Biochemist: The target is a carrier domain-containing protein from Pseudomonadota, and the sequence here may be one domain of it: MNETIRDLLAKFGALPVTMDQIADDADLYAAGLSSFASVQLMLGIEDAFDIEFPDNLLNRKSFASIVAIEKTVGMILDSRKVA
The starting binder is an antibody Fv, a heavy chain (HC) and a light chain (LC), each numbered straight along its own sequence: VH: QVQLVESGGGVVQPGRSLRLSCAASGFTLSNHFMHWIRQSPGKGLEWVAIIWSILDFKYYADSVKGRFTISRDNSKNTLYLQMNSLRAEDTAVYYCAKSNRGRFYLLFVLHVWGQGTTVTVSS VL: DIQMTQSPSTLSTSVGDRVTITCRASQSIYTRLAWYQQKPGKAPKLLIYKASIRGSGVPSRFSGSGSGTEFTLTISSLQPDDFATYYCQQSRSPPTFGQGTKLEIK

Here is the predicted structure of the unmutated complex.
Amino acid sequence: MNETIRDLLAKFGALPVTMDQIADDADLYAAGLSSFASVQLMLGIEDAFDIEFPDNLLNRKSFASIVAIEKTVGMILDSRKVA
Amino acid sequence: QVQLVESGGGVVQPGRSLRLSCAASGFTLSNHFMHWIRQSPGKGLEWVAIIWSILDFKYYADSVKGRFTISRDNSKNTLYLQMNSLRAEDTAVYYCAKSNRGRFYLLFVLHVWGQGTTVTVSS
Amino acid sequence: DIQMTQSPSTLSTSVGDRVTITCRASQSIYTRLAWYQQKPGKAPKLLIYKASIRGSGVPSRFSGSGSGTEFTLTISSLQPDDFATYYCQQSRSPPTFGQGTKLEIK
């Protein structure tokens, strides 16, 4: 999961630094993630994991760091498991 | 039933300002990507701007950046386009449009259009 | 900026004919293409999105295909209500539209 999110962030994030310079808990907006790049990243995440973000997870907090994105995607994937 | 109704068009002189409104019914406007598109005989269909409440996302066509502002009033379920420093080339029929909710690839698909409001910029 | 080029500009056809309209993108847009129908004095209406998916209430005689840079809209058996102008629009980035194809009765 982490490597996939980092690949998507490298592809769509338009950040001024390499992925090695971004800690998992670093604030992506402070690192230079624009609102347009955020939307492109969300597109990439939905495609890569074959998910749809529910309304209650569509907020700034859910996408603020790699850890936050991992948590958000993990929650969505876990909610699809058959009991 | 989903409806979009534009208003506020008119004839104005170059350099003046005009504010367009788009009243939405049958859905909550703030939950969707909303757009302005314009159509003129010379340039055809031209996308103008997009807004989405989450992440304060707004984006503009280069031809209008710095002059136009897209906004909304959630209490009135209404989309706006503030048009400043109007030019003759801004003359067009202006449409608002809604993208359906779902996967993010839908954000630039214009599912529902209003009937348009005409803006004429001439001396 | 992704330029969209439609052909033909005008097409004269008869009811019952099979019609094909072509749209070309200046760079790959994958399958991120929409088609719209517009009648005089009215707003455009969505026909097809994601190159091949019909919008709600769109008759099955309308179909779309293509990927990358080349796309087609096909009307399998033209009806009187289908005489209109058709626009393609790329949806990969901020939208850009083709110049339109006017479908006329002949």
């Amino acid at each position: 999961m982490n490597e996939t999110i980092r690949d998507l962030l490298a592809k769509f994030g338009a950040l001024p630094v390499t992925m090695d310079q971004i800690a998992d808990d670093a604030d992506l907006y402070a690192a230079g993630l624009s609102s347009f790049a955020s939307v492109q990243l969300m597109l990439g995440i939905e495609d890569a994991f074959d998910i749809e973000f529910p309304d209650n997870l569509l907020n700034r907090k859910s996408f603020a760091s790699i850890v936050a994105i991992e948590k958000t995607v993990g929650m969505i994937l876990d909610s699809r498991k058959v009991a | 039933q989903v409806q979009l109704v534009e208003s506020g068009g008119g004839v104005v002189q170059p350099g003046r300002s005009l504010r367009l409104s788009c009243a939405a019914s049958g859905f909550t406007l703030s939950n969707h990507f909303m757009h302005w598109i314009r159509q003129s005989p010379g340039k055809g269909l031209e996308w103008v701007a997009i807004i989405w409440s989450i992440l304060d996302f707004k984006y503009y066509a280069d031809s209008v950046k710095g002059r136009f502002t897209i906004s909304r009033d959630n209490s009135k379920n209404t989309l706006y386009l503030q048009m400043n420093s109007l030019r003759a080339e801004d003359t067009a029929v202006y449409y608002c449009a809604k993208s359906n909710r779902g996967r993010f690839y839908l954000l630039f698909v214009l599912h529902v259009w209003g009937q348009g409001t005409t803006v004429t910029v001439s001396s | 900026d992704i330029q969209m080029t439609q052909s033909p500009s005008t097409l004269s056809t008869s009811v019952g004919d099979r019609v094909t309209i072509t749209c070309r993108a200046s760079q790959s847009i994958y399958t991120r293409l929409a088609w719209y129908q517009q009648k005089p004095g009215k707003a455009p209406k969505l026909l097809i999105y994601k190159a091949s998916i019909r919008g709600s209430g769109v008759p099955s005689r309308f179909s779309g295909s293509g990927s990358g840079t080349e796309f087609t809209l096909t009307i399998s058996s033209l009806q009187p209500d289908d005489f209109a102008t058709y626009y393609c629009q790329q949806s990969r980035s901020p939208p850009t539209f083709g110049q339109g194809t006017k479908l006329e009765i002949k």
Every structure and every effect we discuss is computed, not measured: each effect rests on how a structure prediction model scores the interface. The first variant pairs HC L55F in CDR-H2 with HC R103E in CDR-H3. In the starting design, HC L55 rests on the target's M42 and R60, while HC R103 forms a salt bridge with the target's D50 and lies against I51 and E52. What happens?

Structural biologist: The variant is predicted to bind much more weakly, so the starting design remains the reference. Neither new side chain has a placement that can be trusted, so there are no new contacts to read. A likely factor is charge: glutamate puts a negative group where arginine had faced the target's acidic D50 and E52.

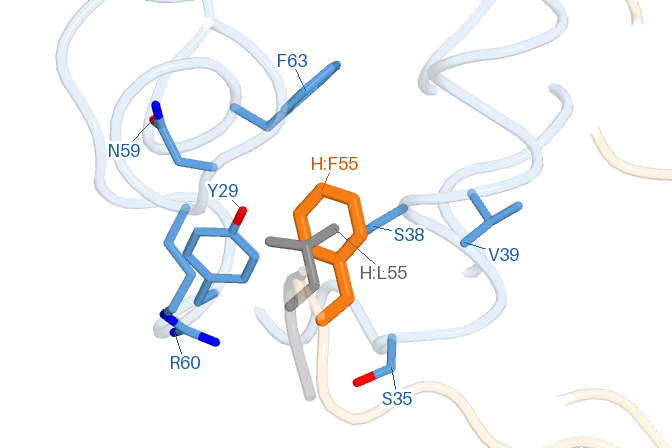
HC L55F, with the old side chain gray, the new one orange and the target's Y29, S35, S38, V39, N59, R60 and F63 blue. Only one of the repeated predictions is pictured each time, with dashes for its possible hydrogen bonds; the description keeps to bonds found in a majority of the models.

Biochemist: Next, HC F104A in CDR-H3 comes with LC I53R in CDR-L2. HC F104 covers the target's V39, M42, L43, E46 and L58, and its backbone hydrogen-bonds to E46. LC I53 has no steady contact.

Structural biologist: This one is predicted to bind more tightly, and both changes enter the reference. HC A104 keeps only M42 and L58 but gains a backbone-to-backbone hydrogen bond with the target's F53. LC R53 forms a salt bridge with the target's E52, a natural match of opposite charges that probably helps. The two changes are not tested apart, so neither can claim the gain.

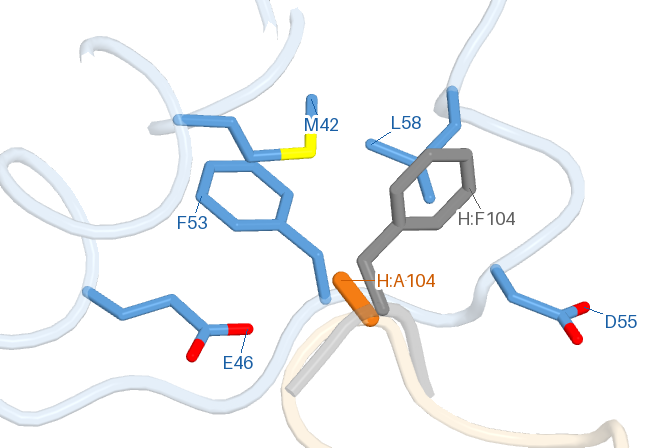
HC F104A, with the old binder laid onto the new pose, near the target's M42, E46, F53, D55 and L58.

Biochemist: Three heavy-chain changes follow: F57W in CDR-H2, plus R101L and L107F in CDR-H3. HC F57 sits on the target's S35, F36 and V39, HC R101 pairs with D55, and HC L107 lies against V39 and L43.

Structural biologist: Together they are predicted to bind much worse, and the reference stays put. HC W57 holds S35 and F36 but loses V39. HC F107 touches V39 and M42, and HC L101 hardly meets D55. The backbone bond from HC A104 to the target's F53 also disappears. Leucine cannot offer a positive charge to D55, which may be part of the cost, though three changes at once blur the cause.

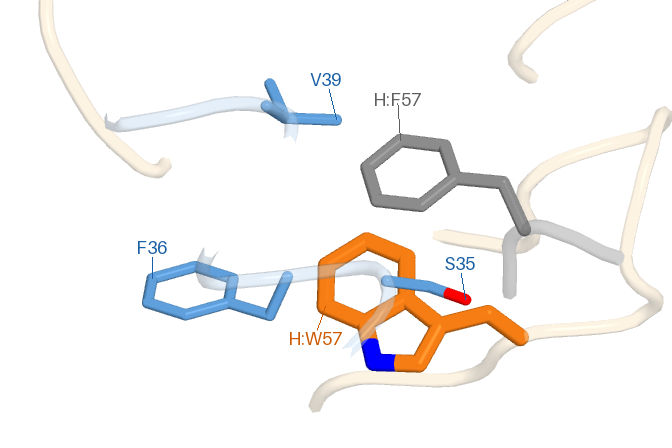
HC F57W near the target's S35, F36 and V39.

Biochemist: Now HC R103N and HC Y105L in CDR-H3, with LC R32Y in CDR-L1. In the reference, HC R103 forms a salt bridge with the target's E52, and HC Y105 rests on that same residue. LC R32 pairs with E46 and D47, and its side chain hydrogen-bonds to the backbone of L43.

Structural biologist: That variant is expected to bind much more weakly and is set aside. The model settles on no reliable position for any of the three new side chains. One plausible contributor is LC 32, where tyrosine lacks the positive charge that answers E46 and D47.

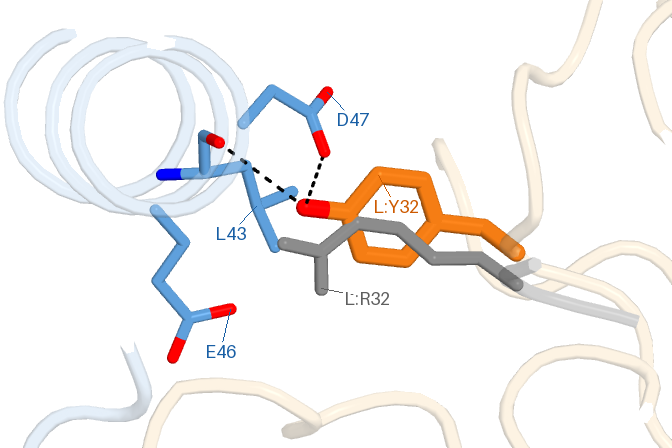
LC R32Y near the target's L43, E46 and D47.

Biochemist: What about two neighbors in CDR-H2, HC F57Y and HC Y59N? HC F57 covers the target's S35, F36 and V39, and HC Y59 lies on F36.

Structural biologist: The pair is predicted to bind worse, so neither change is kept. On paper little moves: HC Y57 touches the same three residues, and HC N59 still reaches F36. LC R92 gains a hydrogen bond to the target's Q40, while HC R103 loses its packing on E52. Asparagine is smaller and more polar than tyrosine, perhaps a poorer partner for F36, but the contacts alone do not explain the drop.

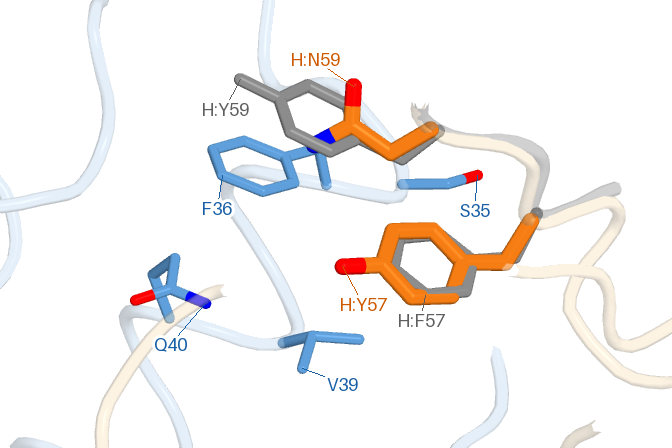
HC F57Y and HC Y59N near the target's S35, F36, V39 and Q40.

Biochemist: HC 59 comes up again, this time as Y59L, along with LC R32M. The old residues are the tyrosine on the target's F36 and the arginine bound to E46, D47 and the L43 backbone.

Structural biologist: Binding is again predicted to be weaker, and the reference holds. HC L59 still meets F36. LC M32 keeps contact with L43 but gives up both salt bridges and the hydrogen bond. An uncharged methionine cannot pair with E46 and D47, which likely accounts for some of the loss. HC F33, F57 and F108 each drop a contact as well.

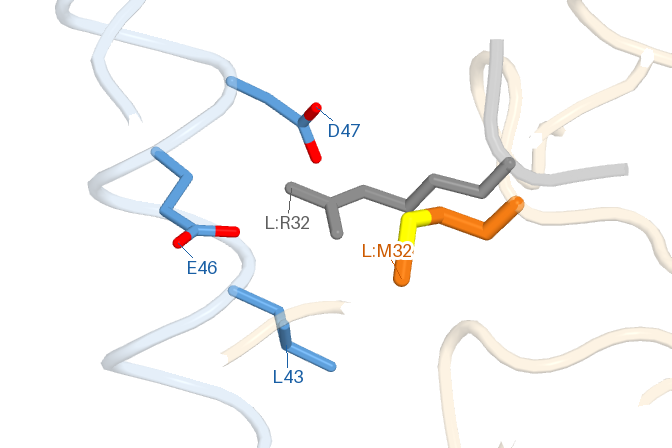
LC R32M near the target's L43, E46 and D47.

Biochemist: The next variant joins HC L55M with LC R32D and LC R92K, the last in CDR-L3. HC L55 now touches the target's L58, N59 and R60, and its backbone hydrogen-bonds to S35. LC R32 has the contacts already described. LC R92 lies on F12 and L43 and forms a salt bridge with D47.

Structural biologist: It is predicted to bind much worse, and the whole binder shifts on the target. HC M55 contacts L58 and F63, LC D32 has no steady partner, and LC K92 only grazes Q40. Aspartate is the likeliest culprit, since it brings a negative charge toward the acidic E46 and D47. The reference does not change.

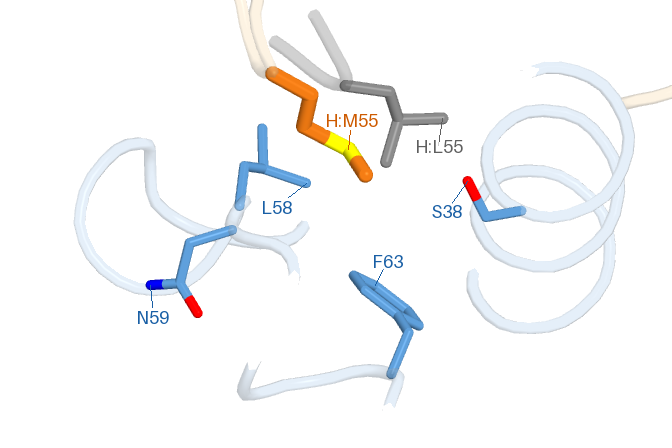
HC L55M, with the old binder laid onto the new pose, near the target's S38, L58, N59 and F63.

Biochemist: HC L55F returns, now with HC R103Y. The leucine's partners are the target's S35, L58, N59 and R60, and the arginine's is E52.

Structural biologist: Here the prediction is tighter binding, and the reference takes on both changes. HC F55 keeps the backbone hydrogen bond to S35 and the leucine's packing, and adds S35 and S38. HC Y103 gives up the salt bridge but rests on E52 and P54. The broader aromatic ring at HC 55 probably covers more of the target. The same phenylalanine appears in the first variant beside HC E103, so its partner matters, and the gain belongs to the pair.

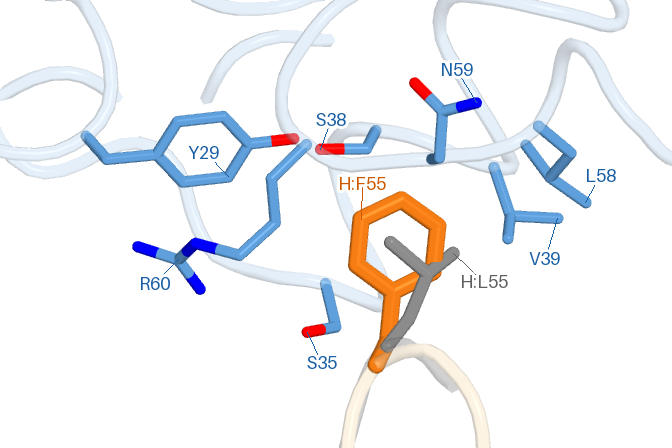
HC L55F near the target's Y29, S35, S38, V39, L58, N59 and R60.

Biochemist: Consider HC Y105N and HC L107I in CDR-H3, with LC R54L in CDR-L2. HC Y105 packs against the target's E52, HC L107 against V39, and LC R54 has no steady contact.

Structural biologist: The combination is predicted to bind much more weakly and is not adopted. HC N105 is only loosely near L43, E46 and E52, HC I107 is just as loose beside V39 and L58, and LC L54 still touches nothing steadily. Contact thins at both heavy-chain positions, but the variant cannot show which change does the harm.

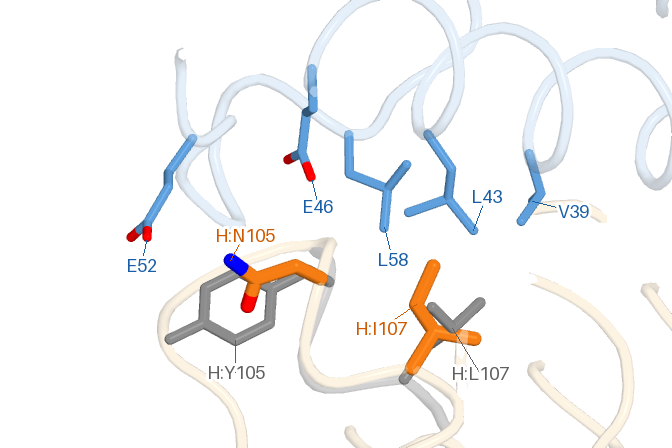
HC Y105N and HC L107I near the target's V39, L43, E46, E52 and L58.

Biochemist: Then HC G102L with HC Y105Q. HC G102 hydrogen-bonds through its backbone to the target's D55, including a backbone-to-backbone bond, and HC Y105 rests on E52.

Structural biologist: Binding is predicted to be much worse, and the reference survives intact. Neither new residue can be placed with confidence. Glycine has no side chain, so leucine's bulk may disturb the close backbone contact with D55, though the glutamine could share the blame.

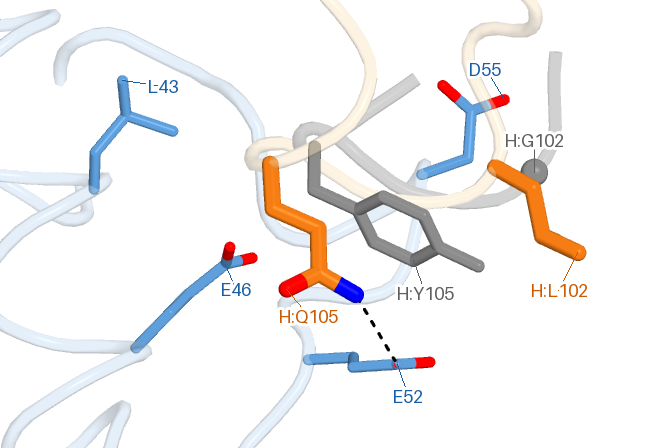
HC Y105Q and HC G102L near the target's L43, E46, E52 and D55.

Biochemist: HC A104K comes with LC R92Y. HC A104 touches the target's M42 and L58 and bonds to the F53 backbone. LC R92 reaches F12, L43, Q40 and D47.

Structural biologist: This variant is predicted to bind much more weakly, again without a dependable placement for either new side chain, and it is dropped. Lysine is long and charged, so it probably suits the spot beside nonpolar M42 and L58 poorly. Losing the LC R92 charge near D47 may add to that.

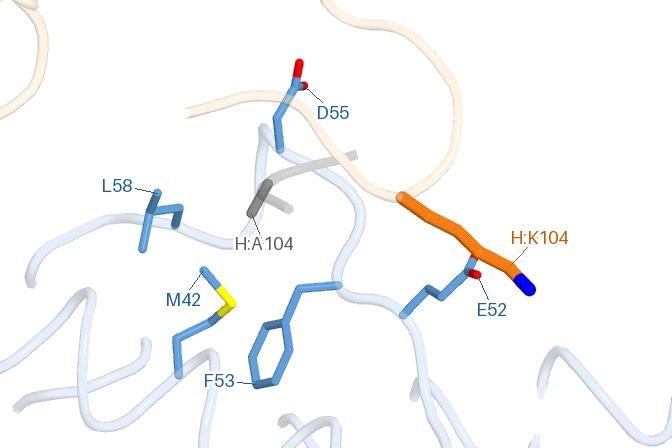
HC A104K, with the variant laid onto the earlier design's pose, near the target's M42, E52, F53, D55 and L58.

Biochemist: Two light-chain changes are next, R53H and S93N. LC R53 holds a salt bridge with the target's E52, and LC S93 is only marginally in contact with Q40.

Structural biologist: The result is a prediction of weaker binding, so LC R53 and LC S93 remain. LC H53 finds no steady partner, and LC N93 is as marginal as the serine. Histidine is shorter than arginine and mostly uncharged at neutral pH, a likely reason the link to E52 is lost. Hydrogen bonds from HC F55 to S35 and from LC R32 to L43 vanish too.

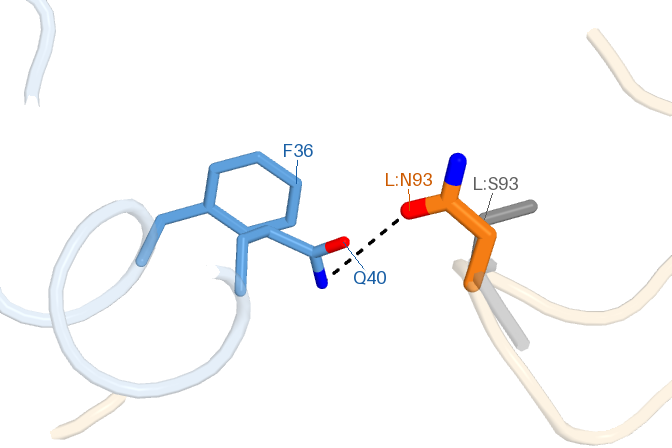
LC S93N near the target's F36 and Q40.

Biochemist: And HC Y105F with LC R92E? The tyrosine lies on the target's E52. The arginine touches F12 and L43, hydrogen-bonds to Q40 and pairs with D47.

Structural biologist: Much worse binding is predicted, and the reference is kept. HC F105 still packs on E52, but LC E92 now sits near D47 with the same negative charge. That repulsion is the simplest explanation. Some contacts are rearranged elsewhere, including the loss of LC P94 on the target's F36.

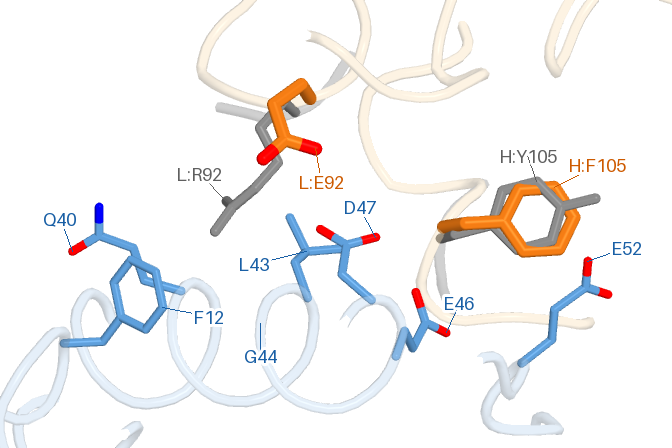
LC R92E and HC Y105F near the target's F12, Q40, L43, G44, E46, D47 and E52.

Biochemist: HC Y105N is back, now with HC R101K and, in CDR-L1, LC Y30N. The old residues meet the target's E52, D55 and D47 respectively, with HC R101 forming a salt bridge.

Structural biologist: Tighter binding is predicted, and all three changes join the reference. HC N105 hydrogen-bonds to E46 and E52, and LC N30 hydrogen-bonds to D47. HC K101 only skims D55, so the old salt bridge is gone. Asparagine's polar side chain suits these acidic neighbors, which may explain the gain. Still, HC Y105N also appears in a much weaker variant with HC L107I and LC R54L, so its benefit depends on company.

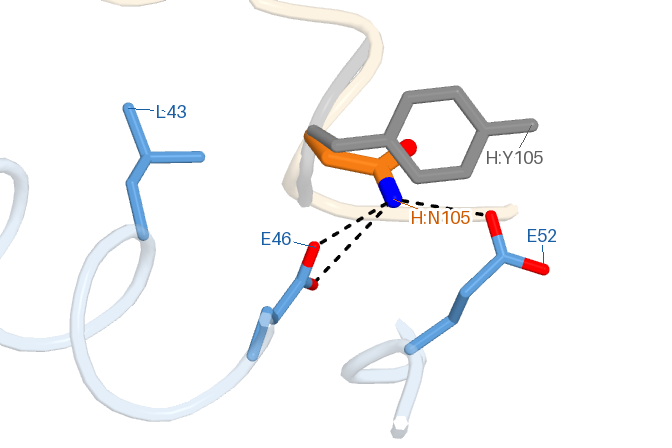
HC Y105N near the target's L43, E46 and E52.

Biochemist: With that reference, HC F55Y, HC Y59L and HC F108L are combined. HC F55 now spans the target's Y29, S35, S38, L58, N59 and R60. HC Y59 lies on F36, and HC F108 is at the fringe near Q40 and L43.

Structural biologist: The variant is predicted to bind much worse and goes no further. HC Y55 retains only N59, HC L59 stays on F36, and HC L108 is barely near Q40. Tyrosine's added hydroxyl may fit this patch poorly, but the other two changes could contribute.

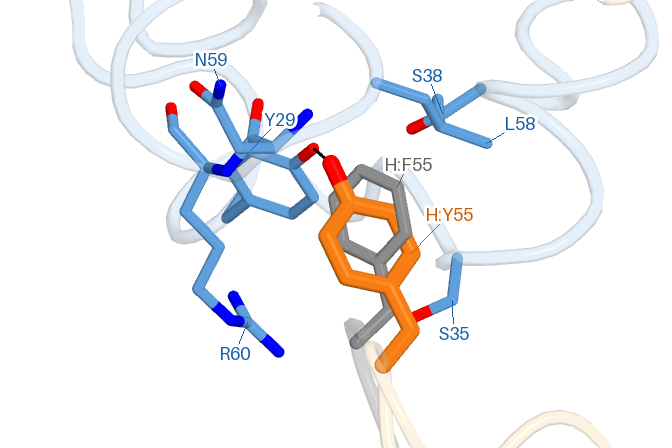
HC F55Y near the target's Y29, S35, S38, L58, N59 and R60.

Biochemist: HC F55L, HC Y103R and HC F108L come together next. HC F55 and HC F108 start with those same contacts, and HC Y103 packs on the target's E52.

Structural biologist: Once more, binding is predicted to be much weaker, and the reference stands. HC L55 touches only R60, and HC L108 has no steady contact. HC R103 does form a salt bridge with E52, yet that does not rescue the variant. Leucine is smaller than phenylalanine and lacks its ring, which probably explains the lost coverage.

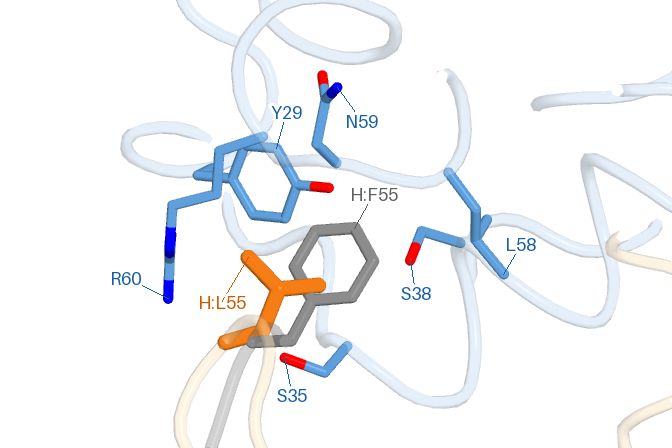
HC F55L near the target's Y29, S35, S38, L58, N59 and R60.

Biochemist: Finally, HC Y59S with LC R32G. The tyrosine rests on the target's F36, and the arginine binds E46, D47 and the L43 backbone.

Structural biologist: This is predicted to bind worse, and neither change is kept. HC S59 scarcely reaches F36, and LC G32 touches nothing steadily. Glycine has no side chain to pair with the acids, and serine is much smaller than tyrosine, so both may contribute.

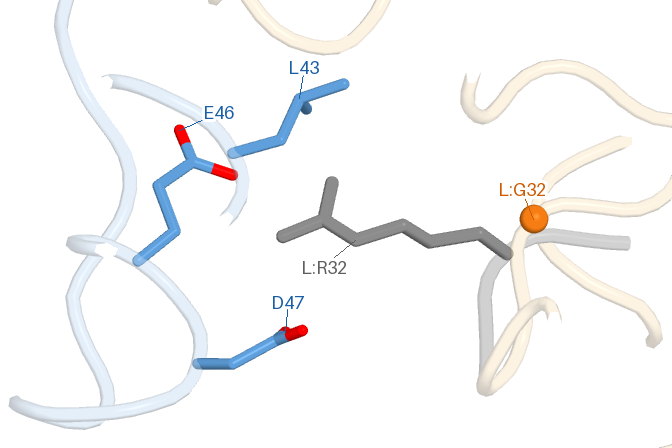
LC R32G near the target's L43, E46 and D47.

Biochemist: So which design comes out on top?

Structural biologist: The variant that brought in HC R101K, HC Y105N and LC Y30N. It also carries HC L55F, HC R103Y, HC F104A and LC I53R, and it is predicted to bind much more tightly than the starting design. Its sequence is: VH: QVQLVESGGGVVQPGRSLRLSCAASGFTLSNHFMHWIRQSPGKGLEWVAIIWSIFDFKYYADSVKGRFTISRDNSKNTLYLQMNSLRAEDTAVYYCAKSNKGYANLLFVLHVWGQGTTVTVSS VL: DIQMTQSPSTLSTSVGDRVTITCRASQSINTRLAWYQQKPGKAPKLLIYKASRRGSGVPSRFSGSGSGTEFTLTISSLQPDDFATYYCQQSRSPPTFGQGTKLEIK

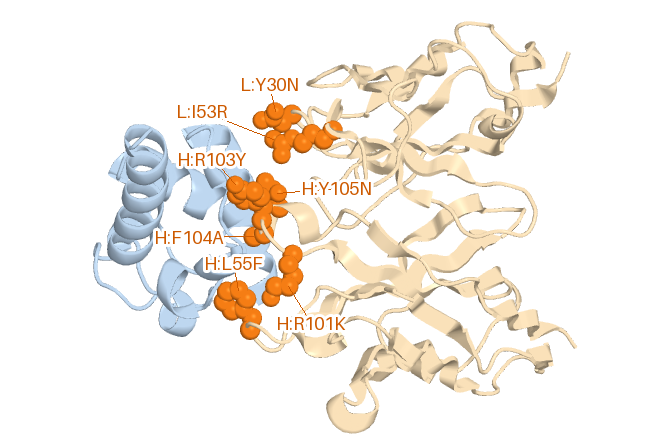
The whole final complex, target pale blue and binder pale orange, with the side chains that differ from the start as orange spheres.

Biochemist: What does this target want from a binder?

Structural biologist: The predictions favor two kinds of contact. CDR-H2 supplies the greasy, aromatic side. Phenylalanine at HC 55 covers the target's Y29, S35, S38, L58, N59 and R60, and every variant replacing it there is predicted to be much weaker. HC F57 and HC Y59 cover F36 and its surroundings, and no tested replacement at either helps, though each came with other changes.

The light chain answers the target's acids, E46, D47 and E52. Arginine is favored at LC 32, 53 and 92, and asparagine at LC 30 also fits. Avoid negative charge at LC 32 and 92 above all, and at HC 103, where tyrosine is in the best design.

Biochemist: And the rest of CDR-H3?

Structural biologist: It seems to favor small residues at two points: glycine at HC 102, whose backbone bonds to D55, and alanine at HC 104, beside M42 and L58. Asparagine at HC 105 can bond with E46 and E52, but only in the right setting. Leucine at HC 107 is best left alone on present evidence. Most changes were tried in combination, so these are preferences to test, not rules.